A tryptophan flanked by glycines marks this site on a gamma-glutamylcyclotransferase from Mycobacteriaceae. It sits in a loop, with a second tryptophan close by. The binder is a nanobody, numbered straight along its chain rather than by an antibody scheme. Every structure and binding change here is a computational prediction, not an observation.

Target sequence: MTARVFVYGTLKPGQHRWPALARFADGEQVDARVPGLLFDPGWGWPAAVFDPDHPEDVPGVVVAIEPDSIREALATLDDIEGVAAGLFERVLLDVGGAPCWAYHWPGPTAQFRRIPCWPPPGTG

Starting nanobody: QVQLVETGGGSVQAGDSLTLSCAASERLSDFLILGWYRQVPGKEREPVAALLVVNDSINYADSVEGRFTISRDNAKNTMYLRMSSLKPEDTAVYYCAALGLNRAGKNHLYWGQGTQVTVSS

The two are predicted to dock like this:
């Protein structure tokens, strides 16, 4: 079971949900980009649709998790991301040639604004 | 299946208040997200307010925060958008929306028909 998670929204360092992840963090946080699209539903958090064949990518941060805490960390993140209710799906990505957990948006995107990153830039 | 019906739109003067209602054909507690969007002709539909059903956390667009309030009444299967201090730039067709599971078990965003709000200066 990998002890790495890729975060791209409110769980990133400096964002308002970071404290919930930070207490499990072990090591450096590393910037990364993962193939896919990022959307802003207008609900206060972004939604990423990951696709390894997509020419665009989603910027985010890989966070290493203390190995003895990985089950508790994933349970906490799953609750935040509404996995049990079907809001987000926890998926396994290839990030830098190694497996990494992430939260994929399985729902509709047609009415959401595409954004290059979270939080969205003001003018660019 | 799921039907959302907006009422309460109309024409008002700048500075006035107006409350929109959205009646749902199913229980509001069965949805994940309840929200309001608006659309100005020639522009994309934009989010205004959203409520996450599990814990009632709310988000507003920056342009309406402090002036608009989303709420719901589960007993009436109705959500509301109370709009105060209305400005001419709030003129739009307002849509209620709900995110919920469809028959295939996939999240689907359901929409109302829209109601016109016109704010004169």
């Amino acid at each position: 079971m990998t002890a790495r998670v890729f975060v791209y929204g409110t769980l990133k360092p400096g964002q308002h949900r970071w404290p919930a992840l930070a207490r499990f963090a072990d090591g450096e946080q590393v910037d990364a980009r993962v193939p896919g699209l990022l959307f802003d539903p207008g609900w206060g958090w972004p939604a990423a649709v990951f696709d390894p064949d997509h020419p665009e990518d989603v910027p985010g941060v890989v966070v290493a998790i203390e190995p003895d805490s990985i089950r508790e960390a994933l349970a906490t993140l799953d609750d935040i991301e509404g996995v049990a209710a079907g809001l987000f799906e926890r998926v396994l990505l290839d990030v830098g040639g190694a497996p990494c957990w992430a939260y994929h948006w399985p729902g509709p995107t047609a009415q959401f604004r595409r954004i290059p990153c979270w939080p969205p830039p003001g003018t660019g | 299946q799921v039907q959302l019906v907006e009422t309460g739109g109309g024409s008002v003067q700048a500075g006035d208040s107006l409350t929109l209602s959205c009646a749902a054909s199913e229980r509001l507690s069965d949805f994940l997200i309840l929200g309001w969007y608006r659309q100005v002709p020639g522009k994309e539909r934009e989010p205004v307010a959203a409520l996450l059903v599990v814990n009632d956390s709310i988000n507003y667009a920056d342009s309406v925060e402090g002036r608009f309030t989303i709420s719901r009444d589960n007993a009436k299967n109705t959500m509301y958008l109370r709009m105060s201090s209305l400005k001419p730039e709030d003129t739009a067709v307002y849509y209620c929306a709900a995110l919920g599971l469809n028959r295939a078990g996939k999240n689907h965003l359901y929409w109302g028909q829209g109601t016109q709000v016109t704010v004169s200066s």

The nanobody meets the target's Trp43 with all three binding loops (CDR1, CDR2 and CDR3) and with framework Tyr37. Each design is compared with its parent, the best design so far. Mutated residues are always the nanobody's, and the residues they contact are the target's.

## Asn59 to Asp

Is there any binding benefit from Asn59 to Asp, in CDR2? None; it is predicted to be a large liability. Asn59 hydrogen-bonds to the Gly42 backbone and lies against Trp43 and Gly44, whereas the mutant cannot be placed reliably. Aspartate has a similar shape but is charged and cannot donate a side-chain hydrogen bond, which may explain the loss.

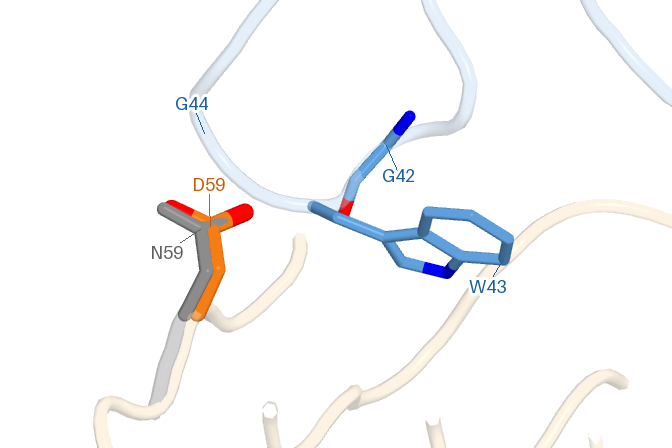
Asn59 to Asp beside Gly42, Trp43 and Gly44, with the old side chain gray, the new one orange and target residues blue. Each close-up shows one of several predicted models, with close polar atoms joined by dashes; the discussion ignores those that don't recur across predictions.

## Leu32 to Pro, Leu99 to Tyr

Does combining Leu32 to Pro in CDR1 with Leu99 to Tyr in CDR3 gain or lose affinity? It loses predicted affinity. Proline keeps leucine's contacts with Ala85 and Leu87. Tyrosine keeps Trp43, Trp105 and Pro108 and adds Leu87, so lost contacts do not explain the decline.

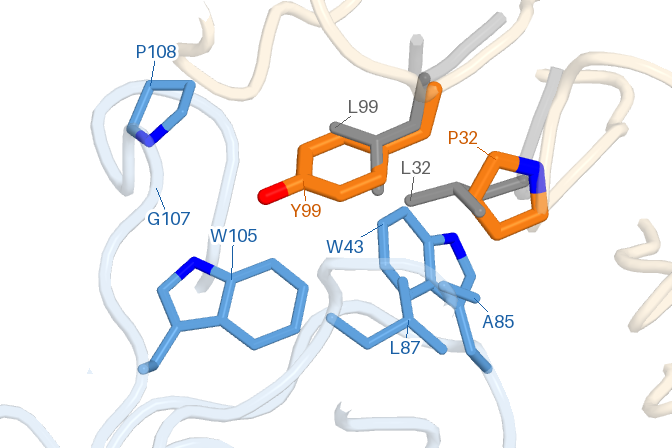
Leu32 to Pro and Leu99 to Tyr among the target's Trp43, Ala85, Leu87, Trp105 and Pro108.

## Ile33 to Met, Asn59 to Asp

Could Ile33 to Met in CDR1, with Asn59 to Asp, weaken the interaction? Yes, the model expects it to weaken greatly. Ile33 rests against Trp43 and Trp45, but no dependable complex emerges for the mutant. Asp59 alone is already very costly, so methionine's effect stays unknown.

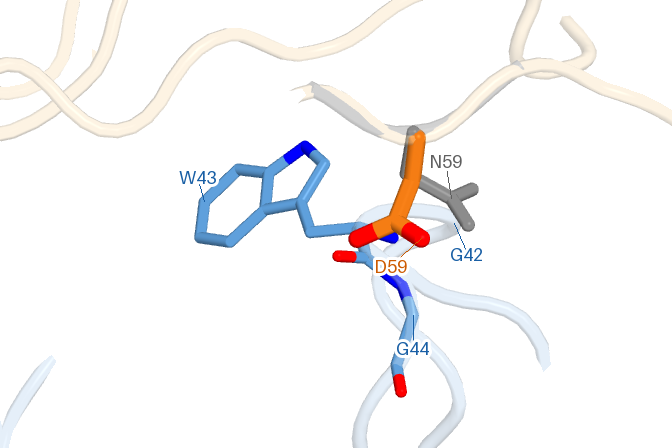
Asn59 to Asp near the target's Gly42, Trp43 and Gly44, with the variant laid onto the parent's pose.

## Leu32 to Phe, Leu109 to Tyr

Leu32 to Phe with CDR3's Leu109 to Tyr: keep or toss? Toss; predicted binding worsens sharply. Leu32 meets Ala85 and Leu87, while Leu109 only grazes Trp43, Pro108 and Phe112. Either ring might crowd the interface, but the mutant's placement is too uncertain to tell.

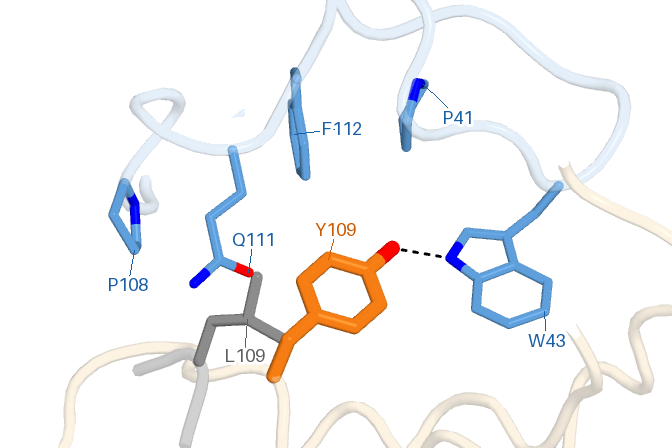
Leu109 to Tyr near the target's Trp43, Pro108, Gln111 and Phe112.

## Asn107 to Thr, Leu109 to Val

Would dropping Asn107 to Thr with Leu109 to Val, both in CDR3, mean missing a better binder? No, drop it; computed binding falls steeply. Asn107 hydrogen-bonds to the Gly86 backbone, and the mutant has no trustworthy binding position. Both replacements branch close to the backbone, which could reshape the loop.

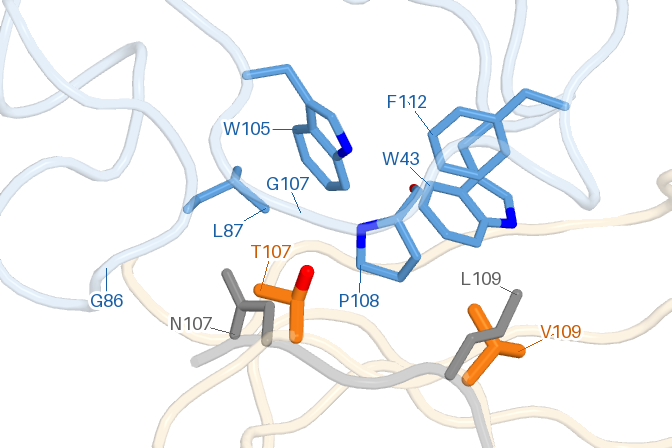
Asn107 to Thr and Leu109 to Val near the target's Trp43, Gly86, Pro108 and Phe112.

## Leu32 to Phe, Asn107 to Phe

Is Leu32 to Phe with Asn107 to Phe better, worse or the same? Far worse, by prediction, and the model cannot settle on a complex. A phenyl ring cannot replace asparagine's hydrogen bonding near Gly86, though Phe32, shared with an earlier poor design, could equally be responsible.

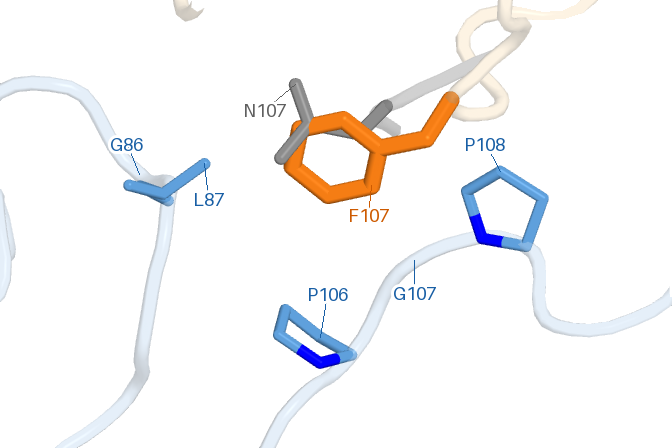
Asn107 to Phe near the target's Gly86, Leu87 and Pro106.

## Asn59 to Phe

Does Asn59 to Phe bring any benefit? None; it is a predicted liability. The ring still lies against Trp43 and Gly44, but the hydrogen bond to Gly42 disappears. Nonpolar contact apparently does not make up for it.

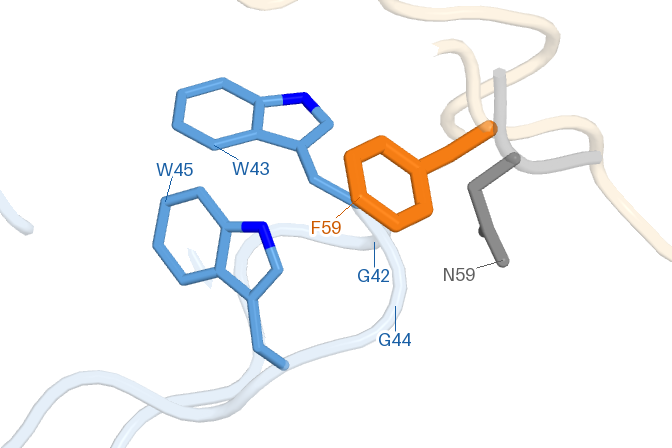
Asn59 to Phe beside the target's Gly42, Trp43, Gly44 and Trp45.

## Asn59 to Ser, Leu109 to Ile

Does Asn59 to Ser with Leu109 to Ile gain or lose affinity? It loses a great deal of modelled affinity, leaving no credible bound arrangement. Serine may be too short to reach Gly42 as asparagine does, although isoleucine could share the blame.

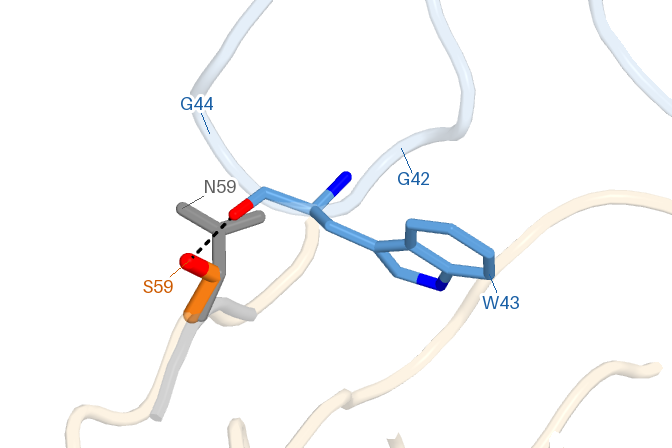
Asn59 to Ser beside the target's Gly42, Trp43 and Gly44.

## Asn107 to Tyr

Could Asn107 to Tyr weaken the interaction? Yes, it is predicted to. Yet tyrosine keeps the hydrogen bond to the Gly86 backbone, adds one to the Ala85 backbone, and leans on Gly86 and Pro106. These contacts leave the decline unexplained: touching more need not mean fitting better.

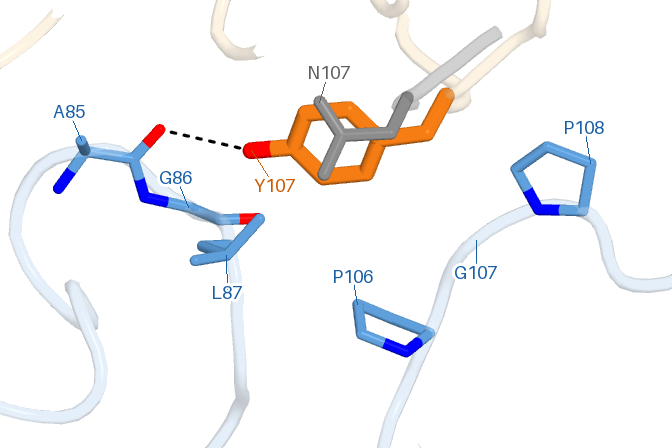
Asn107 to Tyr near the target's Ala85, Gly86 and Pro106.

## Asn59 to Tyr

Asn59 to Tyr: keep or toss? Toss; computed binding worsens. Tyrosine covers Trp43 and Gly44 and extends to Trp45, but like phenylalanine it gives up the Gly42 hydrogen bond. Its hydroxyl is probably too far out to stand in for the amide.

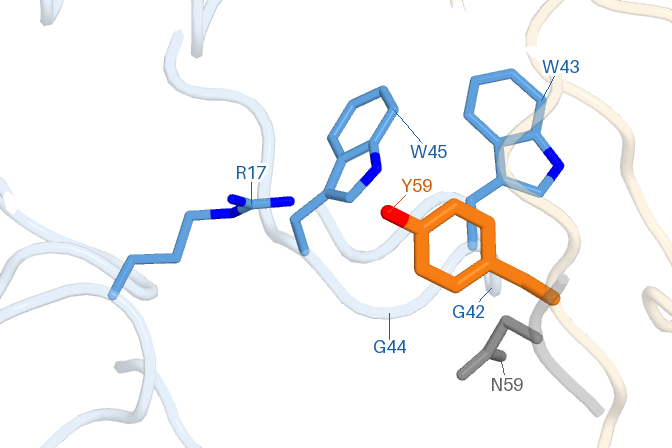
Asn59 to Tyr beside the target's Gly42, Trp43, Gly44 and Trp45.

## Leu101 to Phe, Asn107 to Arg

Would dropping Leu101 to Phe with Asn107 to Arg, both in CDR3, mean missing a better binder? Yes; it is predicted to bind better and becomes the parent. Arginine keeps the Gly86 hydrogen bond, lies along Gly86, Pro106 and Gly107, and forms a salt bridge with Glu89. Phe101 brushes Ala85 and Gly86 where leucine had no lasting contact, and Ile33 gains Leu87. The charge pairing is a plausible cause, but neither mutation is tested alone.

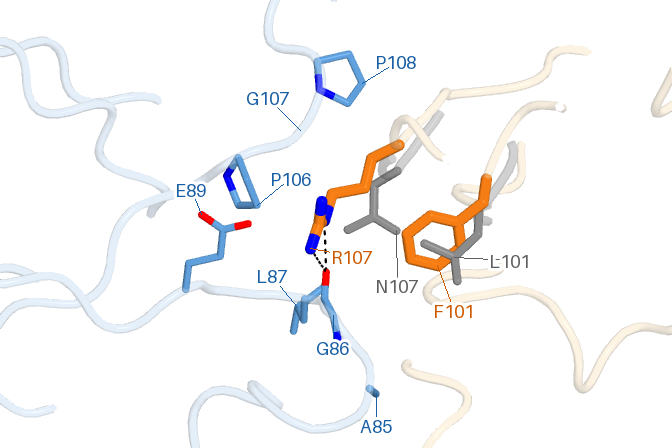
Leu101 to Phe and Asn107 to Arg near the target's Ala85, Gly86, Glu89, Pro106 and Gly107.

## Leu32 to Asp, Phe101 to Trp

Is Leu32 to Asp with Phe101 to Trp better, worse or the same? Much worse in the model, which finds no reliable fit. Aspartate brings a charge to where leucine meets nonpolar Ala85 and Leu87, and tryptophan adds bulk near Gly86. Either could be the problem.

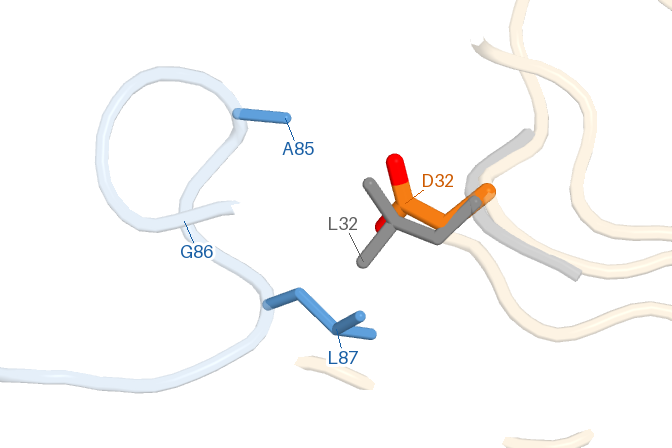
Leu32 to Asp near the target's Ala85, Gly86 and Leu87.

## Leu99 to Phe

Is there any benefit from Leu99 to Phe? None; the prediction makes it a liability. Phenylalanine keeps Trp43, Trp105 and Pro108, but the nanobody's Ile33 loses Trp45 and Leu87. The larger ring may shift the fit, which would also agree with the Tyr99 design.

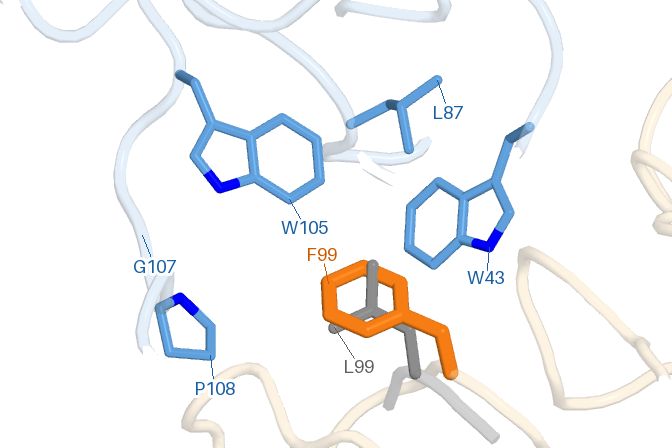
Leu99 to Phe among the target's Trp43, Leu87, Trp105 and Pro108.

## Ile33 to Val, Asn55 to Asp

Does Ile33 to Val with CDR2's Asn55 to Asp gain or lose affinity? It gains predicted affinity, and both mutations carry forward. Valine keeps Trp43 but releases Trp45 and Leu87, and position 55 has no consistent partner before or after. The nanobody's Leu32 picks up Gly86, while Tyr37 loses its hydrogen bond to the Pro41 backbone. These changes offer no clear reason for the gain.

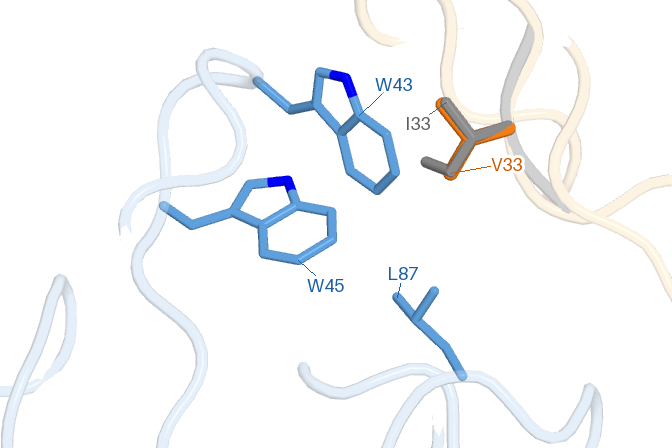
Ile33 to Val near the target's Trp43, Trp45 and Leu87.

## Asn59 to Ile, Phe101 to Gly

Could Asn59 to Ile with Phe101 to Gly weaken the interaction? Yes, weaker binding is expected. Isoleucine keeps Trp43 and Gly44 without the Gly42 hydrogen bond, and glycine gives up the ring's contact with Gly86. Arg107 trades its Glu89 salt bridge for hydrogen bonds to the Leu87 and Gly107 backbone. Tyr37 regains Pro41 and Leu109 loses Gln111, so no single cause stands out.

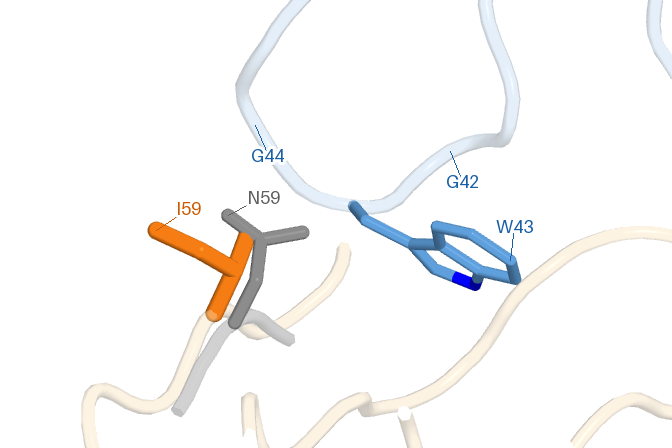
Asn59 to Ile beside the target's Gly42, Trp43 and Gly44.

## Leu99 to Gln

Leu99 to Gln: keep or toss? Toss; predicted binding drops heavily, and the complex becomes uncertain. Leucine nestles among Trp43, Trp105 and Pro108, where a polar amide would probably shed water with little in return.

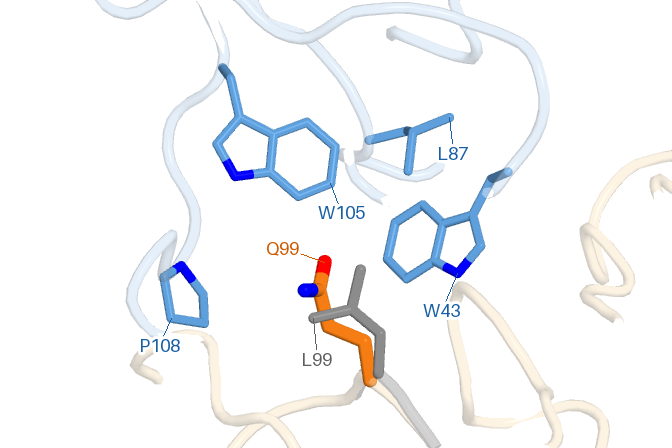
Leu99 to Gln among the target's Trp43, Trp105 and Pro108.

## Leu52 to Asn

Would dropping Leu52 to Asn, in CDR2, mean missing a better binder? Yes; modelled binding improves, making this the parent. Leucine presses against Leu87, whereas asparagine only skims it and Trp45. Val33 now reaches Trp45, and Leu32 loses Gly86. Easing the contact at position 52 may let its neighbors settle against the tryptophans.

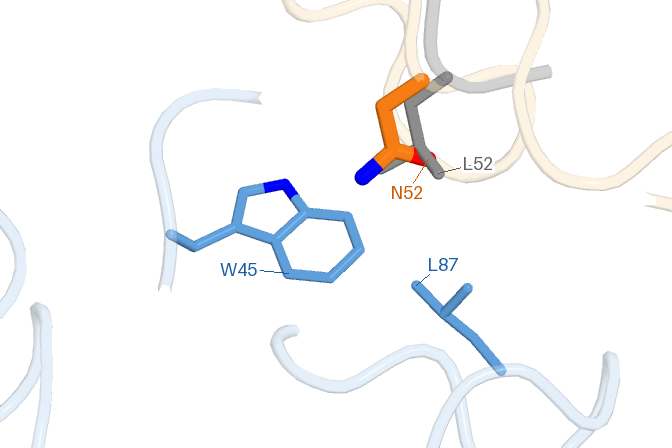
Leu52 to Asn near the target's Trp45 and Leu87.

## Val33 to Ile, Asn59 to Thr

Is Val33 to Ile with Asn59 to Thr better, worse or the same? Worse, as computed. Isoleucine adds Leu87 to valine's tryptophan contacts, and the nanobody's Val54 gains Ala85. Threonine stays against Trp43 and Gly44 but hydrogen-bonds to the backbone of Trp43 instead of Gly42. That switch may matter, though the mutations' effects are not separated.

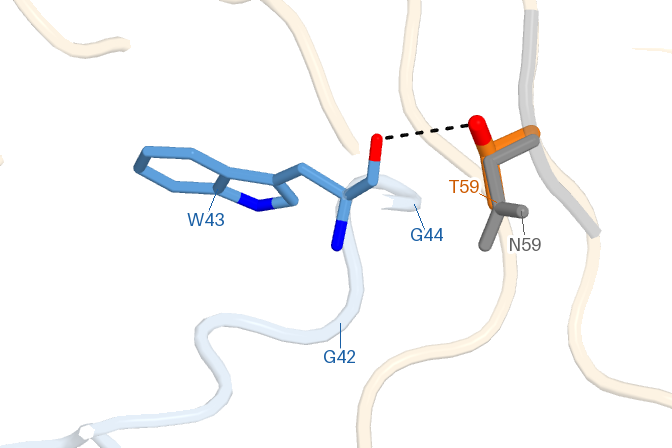
Asn59 to Thr beside the target's Gly42, Trp43 and Gly44.

## What the target wants

The best design carries Ile33 to Val, Leu52 to Asn, Asn55 to Asp, Leu101 to Phe and Asn107 to Arg. It is predicted to bind far better than the starting nanobody, with a confidently modelled interface.

Final nanobody: QVQLVETGGGSVQAGDSLTLSCAASERLSDFLVLGWYRQVPGKEREPVAALNVVDDSINYADSVEGRFTISRDNAKNTMYLRMSSLKPEDTAVYYCAALGFNRAGKRHLYWGQGTQVTVSS

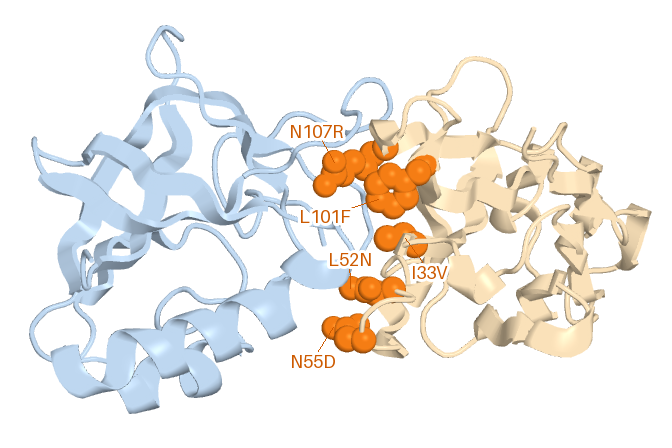
The final complex, with the target pale blue, the nanobody pale orange and side chains that differ from the start as orange spheres.

The predictions favor surrounding the target's Trp43 with modest nonpolar side chains: Val33, Ala50 and Leu99. They favor asparagine at 59 for its hydrogen bond to the Gly42 backbone, leucine at 32 against Ala85 and Leu87, and asparagine over leucine at 52. The framework contributes too, though it is never varied: Tyr37 hydrogen-bonds to Pro41 and Trp43 in the final model, Pro47 meets Gly42, and Trp111 joins Leu109 against Gln111.

Around this core, the predictions favor complementary charges. The nanobody's Arg107 pairs with Glu89, and in the final model its Asp55 pairs with Arg17, although each arrives with a companion mutation (Phe101 and Val33, respectively).

They argue against replacing Asn59, putting a ring or a polar amide at 99, or using tyrosine at 107. Changes to Leu32 and Leu109 also fare poorly, but only ever in pairs, so that warning is less certain.